Designing a minibinder against the molybdopterin synthase sulfur carrier subunit

The target was the bacterial molybdopterin synthase sulfur carrier subunit.

Target sequence: MLITIKYFGMLVETTNLNQESISLEVDDCTLESIEKKILSKYPTLTNITYNIAVNQKIVSKNYPIKNGDELAFLPPFAGG

Starting binder: SSAFFPRGLKFLARTLANIFVKRFKEAAEAEGEVGEEGEEEEEPRLRRRARRIARRVLRQERRRMLRRRALLAAQ

Predicted complex (target, then binder):
Amino acid sequence: MLITIKYFGMLVETTNLNQESISLEVDDCTLESIEKKILSKYPTLTNITYNIAVNQKIVSKNYPIKNGDELAFLPPFAGG
Amino acid sequence: SSAFFPRGLKFLARTLANIFVKRFKEAAEAEGEVGEEGEEEEEPRLRRRARRIARRVLRQERRRMLRRRALLAAQ
């Protein structure tokens, strides 16, 4: 299973990427499981406030992720 | 071409519009709003408002993307 993750705002500087593709072995991954993988890869994200969108919508952490989905790590908009 | 309008900005613009429209609908529901005249057009009105609010965020993100691109090109 292949997904795309996009980073915006200061999150680009933390990951040093505008986007990346991630290959996963199981079809039944949730947003939460993928978020945990990303936090393991970029531990400093743990200290940053962000929201995650899937296919341009905010969804629950239990949302099932499918092949070809686009995720986005977004900085907070309030205060901005 | 449009080196300064990456596909990420279009993704962000659509995402912000969806988020703000949802927030406006939730706020209207919480206020108990029955006085709707011409309300079949409520969604397009909310989307125009959402786009106006999102414009500042999109400009800031565009500037950030351009600065980062210039920095990388100078290496």

Every structure and binding outcome here was computed, so each is a prediction rather than a measurement.

The first design put Glu29Ile, Gln60Val and Arg64Met into the starting binder, the initial template. Only Arg64, in helix 2, had held steady contacts, lying against target Gly9 and Met10 and forming a salt bridge with Glu13. Versus the template, this design was predicted to bind worse and was dropped. It could not be placed reliably on the target, so losing the charge pair is only a possible cause.

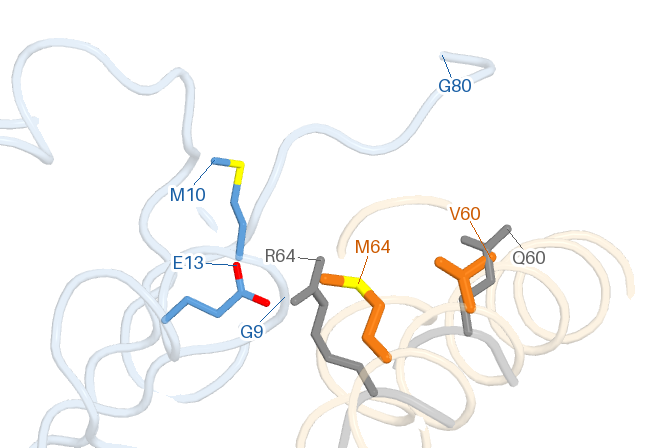
Arg64Met and Gln60Val, old side chains in gray and new in orange, with target Gly9, Met10, Glu13 and Gly80 in blue. In every panel, a dashed line is a polar contact in that particular model; the discussion ignores those that don't recur across predictions.

Phe5Ile in helix 1 came with Ile53Ala and Leu71Arg in helix 2, all at positions without lasting target contact. In this variant, the modelled association was stronger, and it became the template. Arg71 and the binder's Arg68 both gained salt bridges to target Glu13, while Ala53 grazed target Gly80, Ile5 stayed free and binder Arg64 left target Met10. Extra positive charge around the glutamate plausibly helped, though no mutation was tested alone.

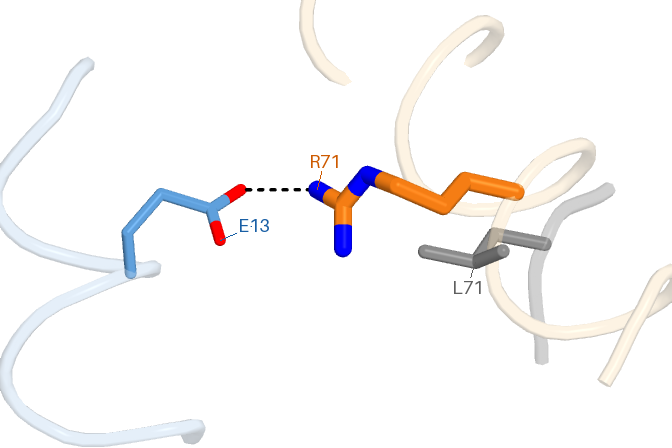
Leu71Arg with target Glu13.

Arg56His and Val57Phe changed neighbors in helix 2 that had brushed target Gly80 and rested on target Phe77, respectively. As a result, predicted affinity was neither gained nor lost, and the template stayed. Phe57 reached target Ala78 as well as Phe77, but His56 made no steady contact and binder Leu12 slipped off Phe77. The gains and losses may have cancelled.

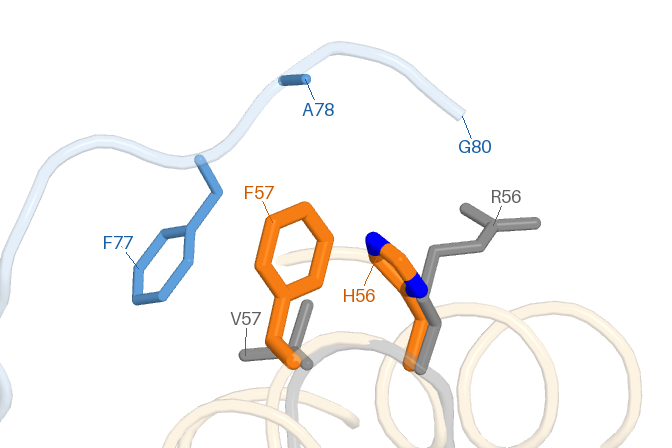
Val57Phe and Arg56His with target Phe77, Ala78 and Gly80.

The next design paired Leu12Tyr with Arg64Ile. Leu12, in helix 1, had touched target Phe8 and Phe77, and Arg64 had touched target Gly9. The pair was predicted to strongly disfavor complex formation and was discarded. No trustworthy bound arrangement emerged. Tyrosine may have crowded the aromatic rings, or isoleucine may have lacked the reach and charge of arginine.

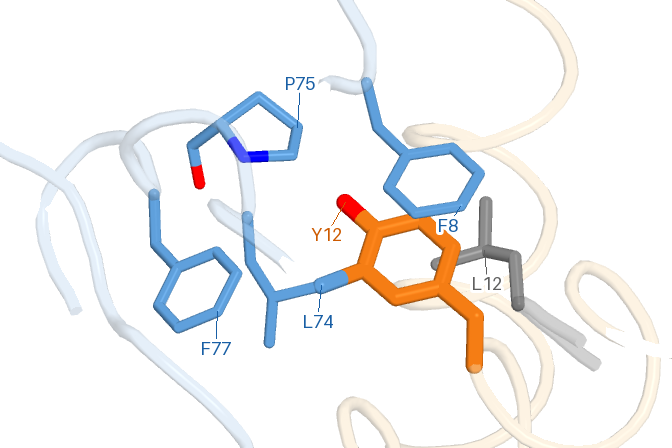
Leu12Tyr with target Phe8, Leu74, Pro75 and Phe77.

Leu16Ala shortened a helix 1 residue lying against target Phe77, while Arg56Gln replaced one skimming target Gly80. With both made, binding was expected to be comparable, and neither was kept. Gln56 lost its contact, but Ala16 still met Phe77. Binder Ile19 and Phe20 also settled against that residue, and binder Arg23 hydrogen-bonded to its backbone, perhaps compensating for the smaller side chain.

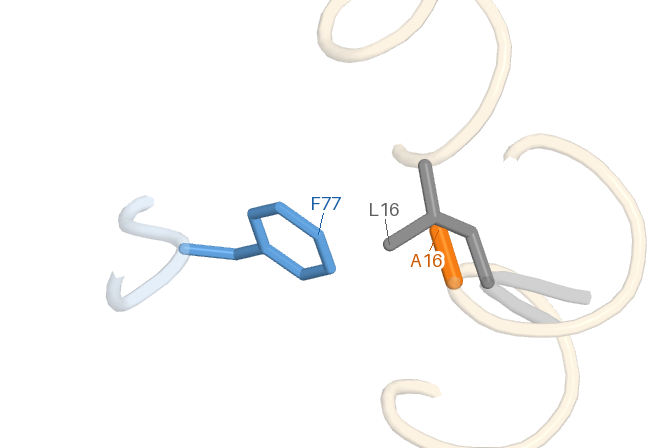
Leu16Ala with target Phe77.

Arg14Pro, Ile19Val and Leu46Phe came together. In helix 1, Arg14 had leaned on target Gln56 and Ile19 on target Ile58, while Leu46 in helix 2 had no regular partner. Versus the template, the design was predicted to bind far worse and was set aside. Its placement was too uncertain to read contacts from. Proline is the natural suspect, since it lacks the backbone hydrogen bond donor that a helix relies on.

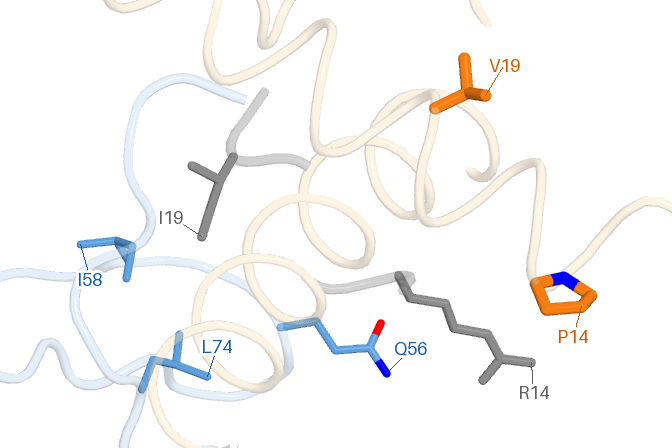
Arg14Pro and Ile19Val, laid onto the template's pose, with target Gln56, Ile58 and Leu74.

Leu16Val and Ala53Met altered the leucine on target Phe77 and the alanine grazing target Gly80. In this variant, the computed association was weaker, so the template stood. Val16 kept Phe77 and Met53 just reached target Ala78, but binder Leu12 lost Phe77. That loss had been tolerated before, so valine's poorer fit to a helix, compared with leucine or alanine, may matter more. Methionine could also have contributed.

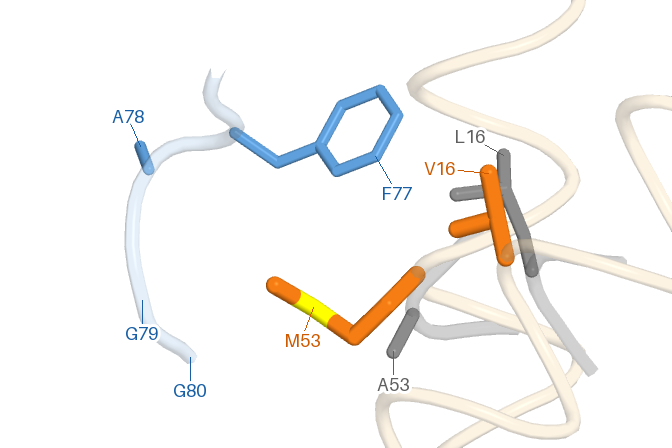
Leu16Val and Ala53Met with target Phe77, Ala78, Gly79 and Gly80.

Phe4Glu, on its own, replaced a ring near the start of helix 1 that had no stable target contact. As a result, predicted affinity was gained, and this design became the template. Glu4 formed a hydrogen bond with target Asn18. A carboxylate can accept such a bond from an amide, which probably suited this polar edge better than phenylalanine did.

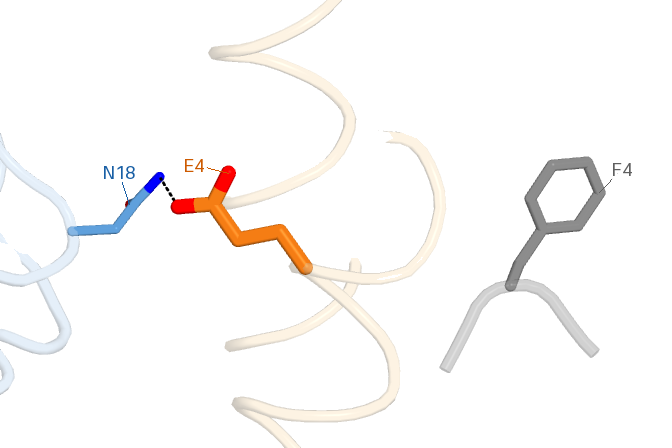
Phe4Glu with target Asn18, the old binder laid onto the new pose.

Gly8Leu and Ile19Val both lay in helix 1, where Gly8 had scarcely reached target Phe8 and Ile19 had rested on target Ile58. The pair was predicted to favor complex formation and was carried forward. Leu8 nestled against target Lys6, Phe8 and Asn18, while Val19 kept Ile58. Leucine seems the likelier contributor, filling space and steadying the helix as glycine cannot, but its effect was not isolated.

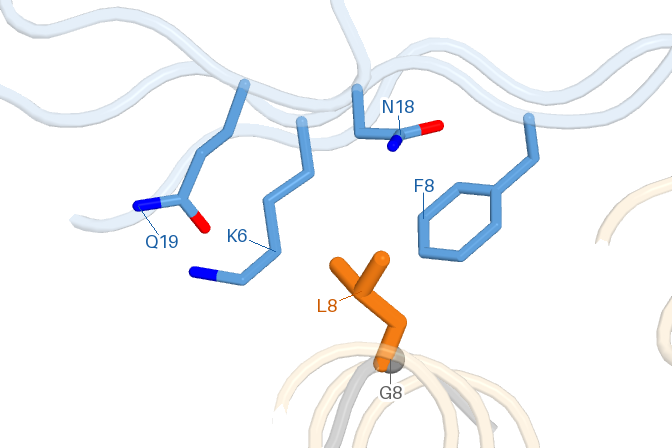
Gly8Leu with target Lys6, Phe8, Asn18 and Gln19.

Lys10Ser and Glu29Ile removed two helix 1 charges that had no consistent target partner. With these mutations, binding was expected to be comparable, and the template was retained. Neither new residue engaged the target, which probably explains the indifference, although binder Arg14 gained a hydrogen bond to target Gln56.

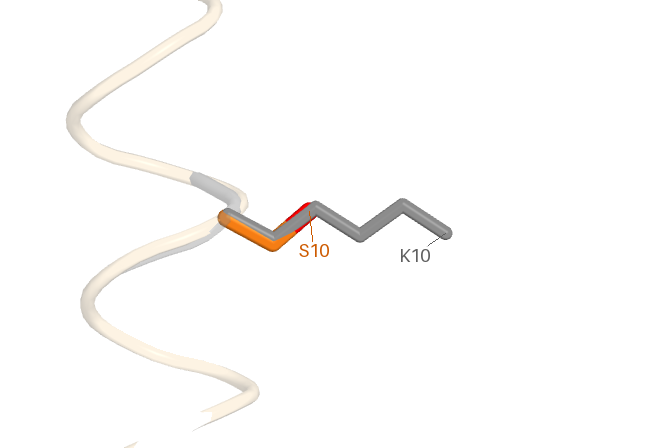
Lys10Ser, with no target residue near enough to draw.

Another design combined Glu4Leu, Phe11Asp and Thr15Val in helix 1. In the template, Glu4 now only brushed target Asn18, Thr15 met target Gln56, and Phe11 lay across target Lys6, Phe8, Gln56, Glu70 and Ala72. Versus that template, the trio was predicted to bind far worse and was rejected. Asp11 made only a salt bridge to Lys6. Leu4 still brushed Asn18, Val15 added target Leu74, and binder Arg23 lost the hydrogen bond it had by then formed with the backbone of target Phe77. Most likely, a charge pair could not replace the ring's broad packing.

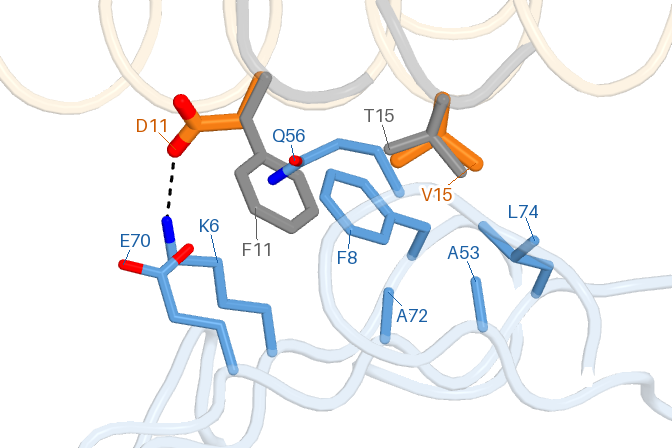
Phe11Asp and Thr15Val with target Lys6, Phe8, Ala53, Gln56, Glu70, Ala72 and Leu74.

Glu4Ala and Leu16Tyr changed the residues beside target Asn18 and Phe77, respectively. As a result, much predicted affinity was lost, and neither was kept. Ala4 let go of Asn18. Tyr16 stayed on Phe77 and binder Val19 joined it, but binder Arg23 and Val57 both lost their hold there. The bulky tyrosine may have disturbed this cluster, with the missing glutamate possibly adding to the cost.

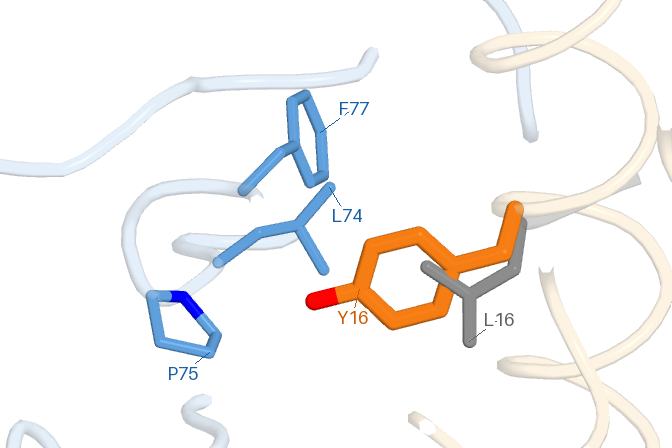
Leu16Tyr with target Leu74, Pro75 and Phe77.

Phe11Trp enlarged the ring lying across the target's strands, and Arg23Tyr replaced the helix 1 residue bonded to the backbone of target Phe77. In this variant, the modelled association was about as strong as in the template, which stayed. Trp11 kept the old partners, added target Asn55 and hydrogen-bonded to target Glu70, while Tyr23 disengaged. The site apparently had room for a larger aromatic.

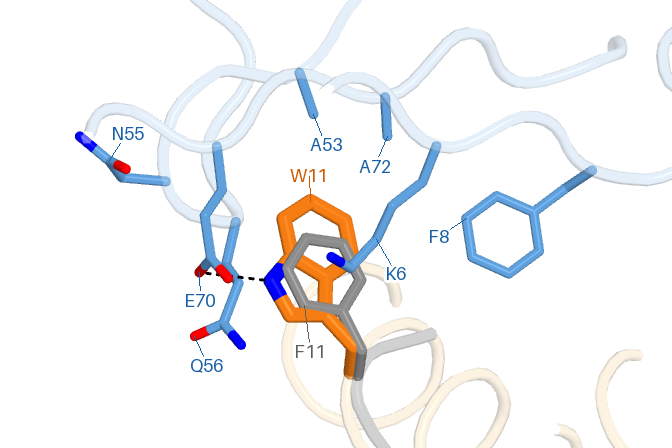
Phe11Trp with target Lys6, Phe8, Ala53, Asn55, Gln56, Glu70 and Ala72.

Arg23Gln changed the same partner of target Phe77, alongside Glu39Gly at a loop position free of steady contacts. The pair was predicted to leave complex formation essentially unaffected and was not adopted. Neither new residue held the target, but binder Phe24 settled against target Gly79. The arginine's hydrogen bond seemed dispensable, or at least replaceable.

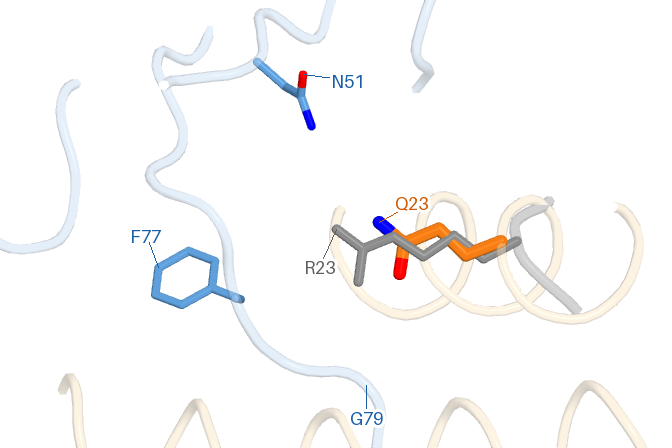
Arg23Gln with target Asn51, Phe77 and Gly79.

Arg23Gln then appeared with Lys10Ser and Ala17Leu, two helix 1 mutations at sites lacking a target partner. With all three made, binding was expected to be comparable, leaving the template unchanged. None of the new side chains made lasting contact. Binder Arg14 hydrogen-bonded to target Gln56, and binder Phe20 and Phe24 met target Ala78 and Gly79, respectively, perhaps offsetting the lost bond to Phe77.

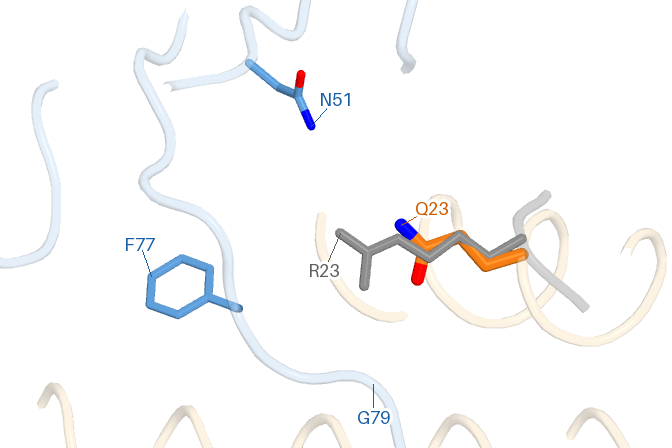
Arg23Gln in this design, with target Asn51, Phe77 and Gly79.

Arg14Tyr and Val57Phe placed rings at positions touching target Gln56 and Phe77, respectively. Versus the template, the design was predicted to bind worse and was dropped. Both contacts survived, and Phe57 added target Pro75. Binder Phe11 gained a backbone hydrogen bond to Gln56, and binder Val19 and Phe20 reached Phe77. These contacts do not explain the decline, though the earlier tolerance of Val57Phe casts some suspicion on Arg14Tyr.

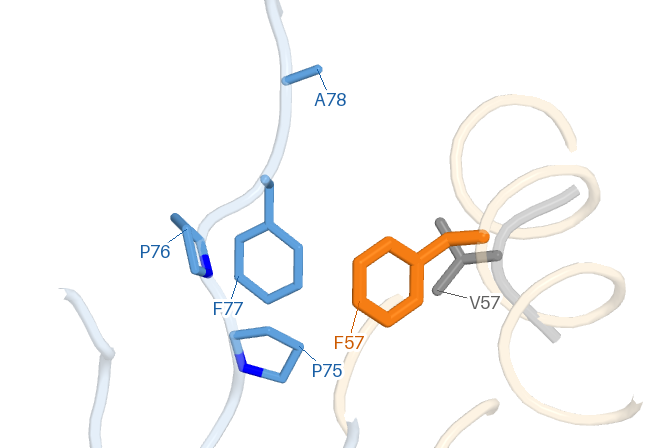
Val57Phe with target Pro75, Pro76, Phe77 and Ala78.

Leu12Phe and Glu61Ala changed two residues resting on target Phe8. Glu61, in helix 2, had also hydrogen-bonded to the backbone of target Gly9. In this variant, the computed association was weaker, and the template stood. Phe12 kept Phe8 and, like binder Thr15, reached target Leu74, while binder Val19 and Arg23 pressed against target Phe77. Ala61 lost both partners, suggesting that extra packing could not replace the glutamate, although a ring at position 12 may itself have been unfavorable.

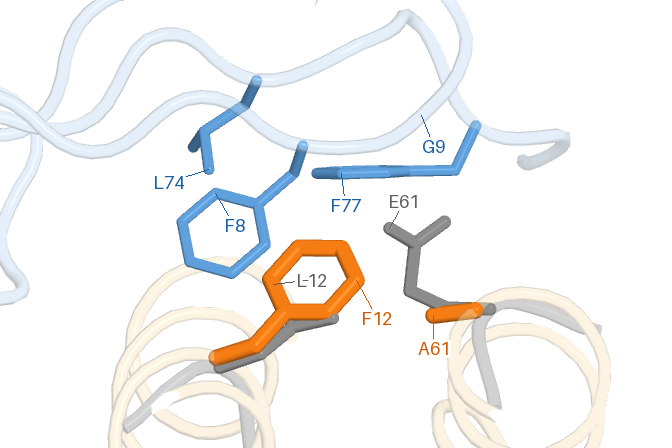
Leu12Phe and Glu61Ala with target Phe8, Gly9, Leu74 and Phe77.

The best design overall carried Phe4Glu, Phe5Ile, Gly8Leu, Ile19Val, Ile53Ala and Leu71Arg. It was predicted to bind far better than the starting binder, with a confidently modelled interface.

Final binder: SSAEIPRLLKFLARTLANVFVKRFKEAAEAEGEVGEEGEEEEEPRLRRRARRAARRVLRQERRRMLRRRARLAAQ

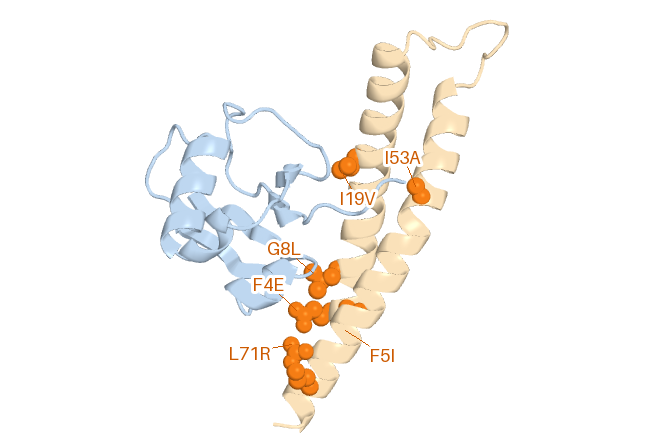
The final complex, with the target in pale blue, the binder in pale orange and side chains that differ from the start as orange spheres.

For this target, the predictions favor hydrophobic cover around its Phe8, supplied by binder Leu8, Leu12, Met65 and an aromatic at position 11, either phenylalanine or tryptophan. They also favor moderate nonpolar side chains nearby, with binder Leu16 and Val57 on target Phe77 and binder Val19 on target Ile58.

Around that core, they favor polar partners: binder Glu4 near target Asn18, binder Glu61 at the backbone of target Gly9, and binder Arg14, Thr15 and Asn18 around target Gln56. Arginines suit binder positions 64 and 71, which pair with target Glu13, and position 68, which bonds to target Asn16. Binder positions 10, 17, 23, 39 and 56 appeared tolerant of the changes tried.

The warnings are less certain because they come from combined mutations. In the binder, the predictions argue against aspartate at 11, aromatics at 12, proline or tyrosine at 14, valine or tyrosine at 16, and giving up Glu4, Glu61 or Arg64.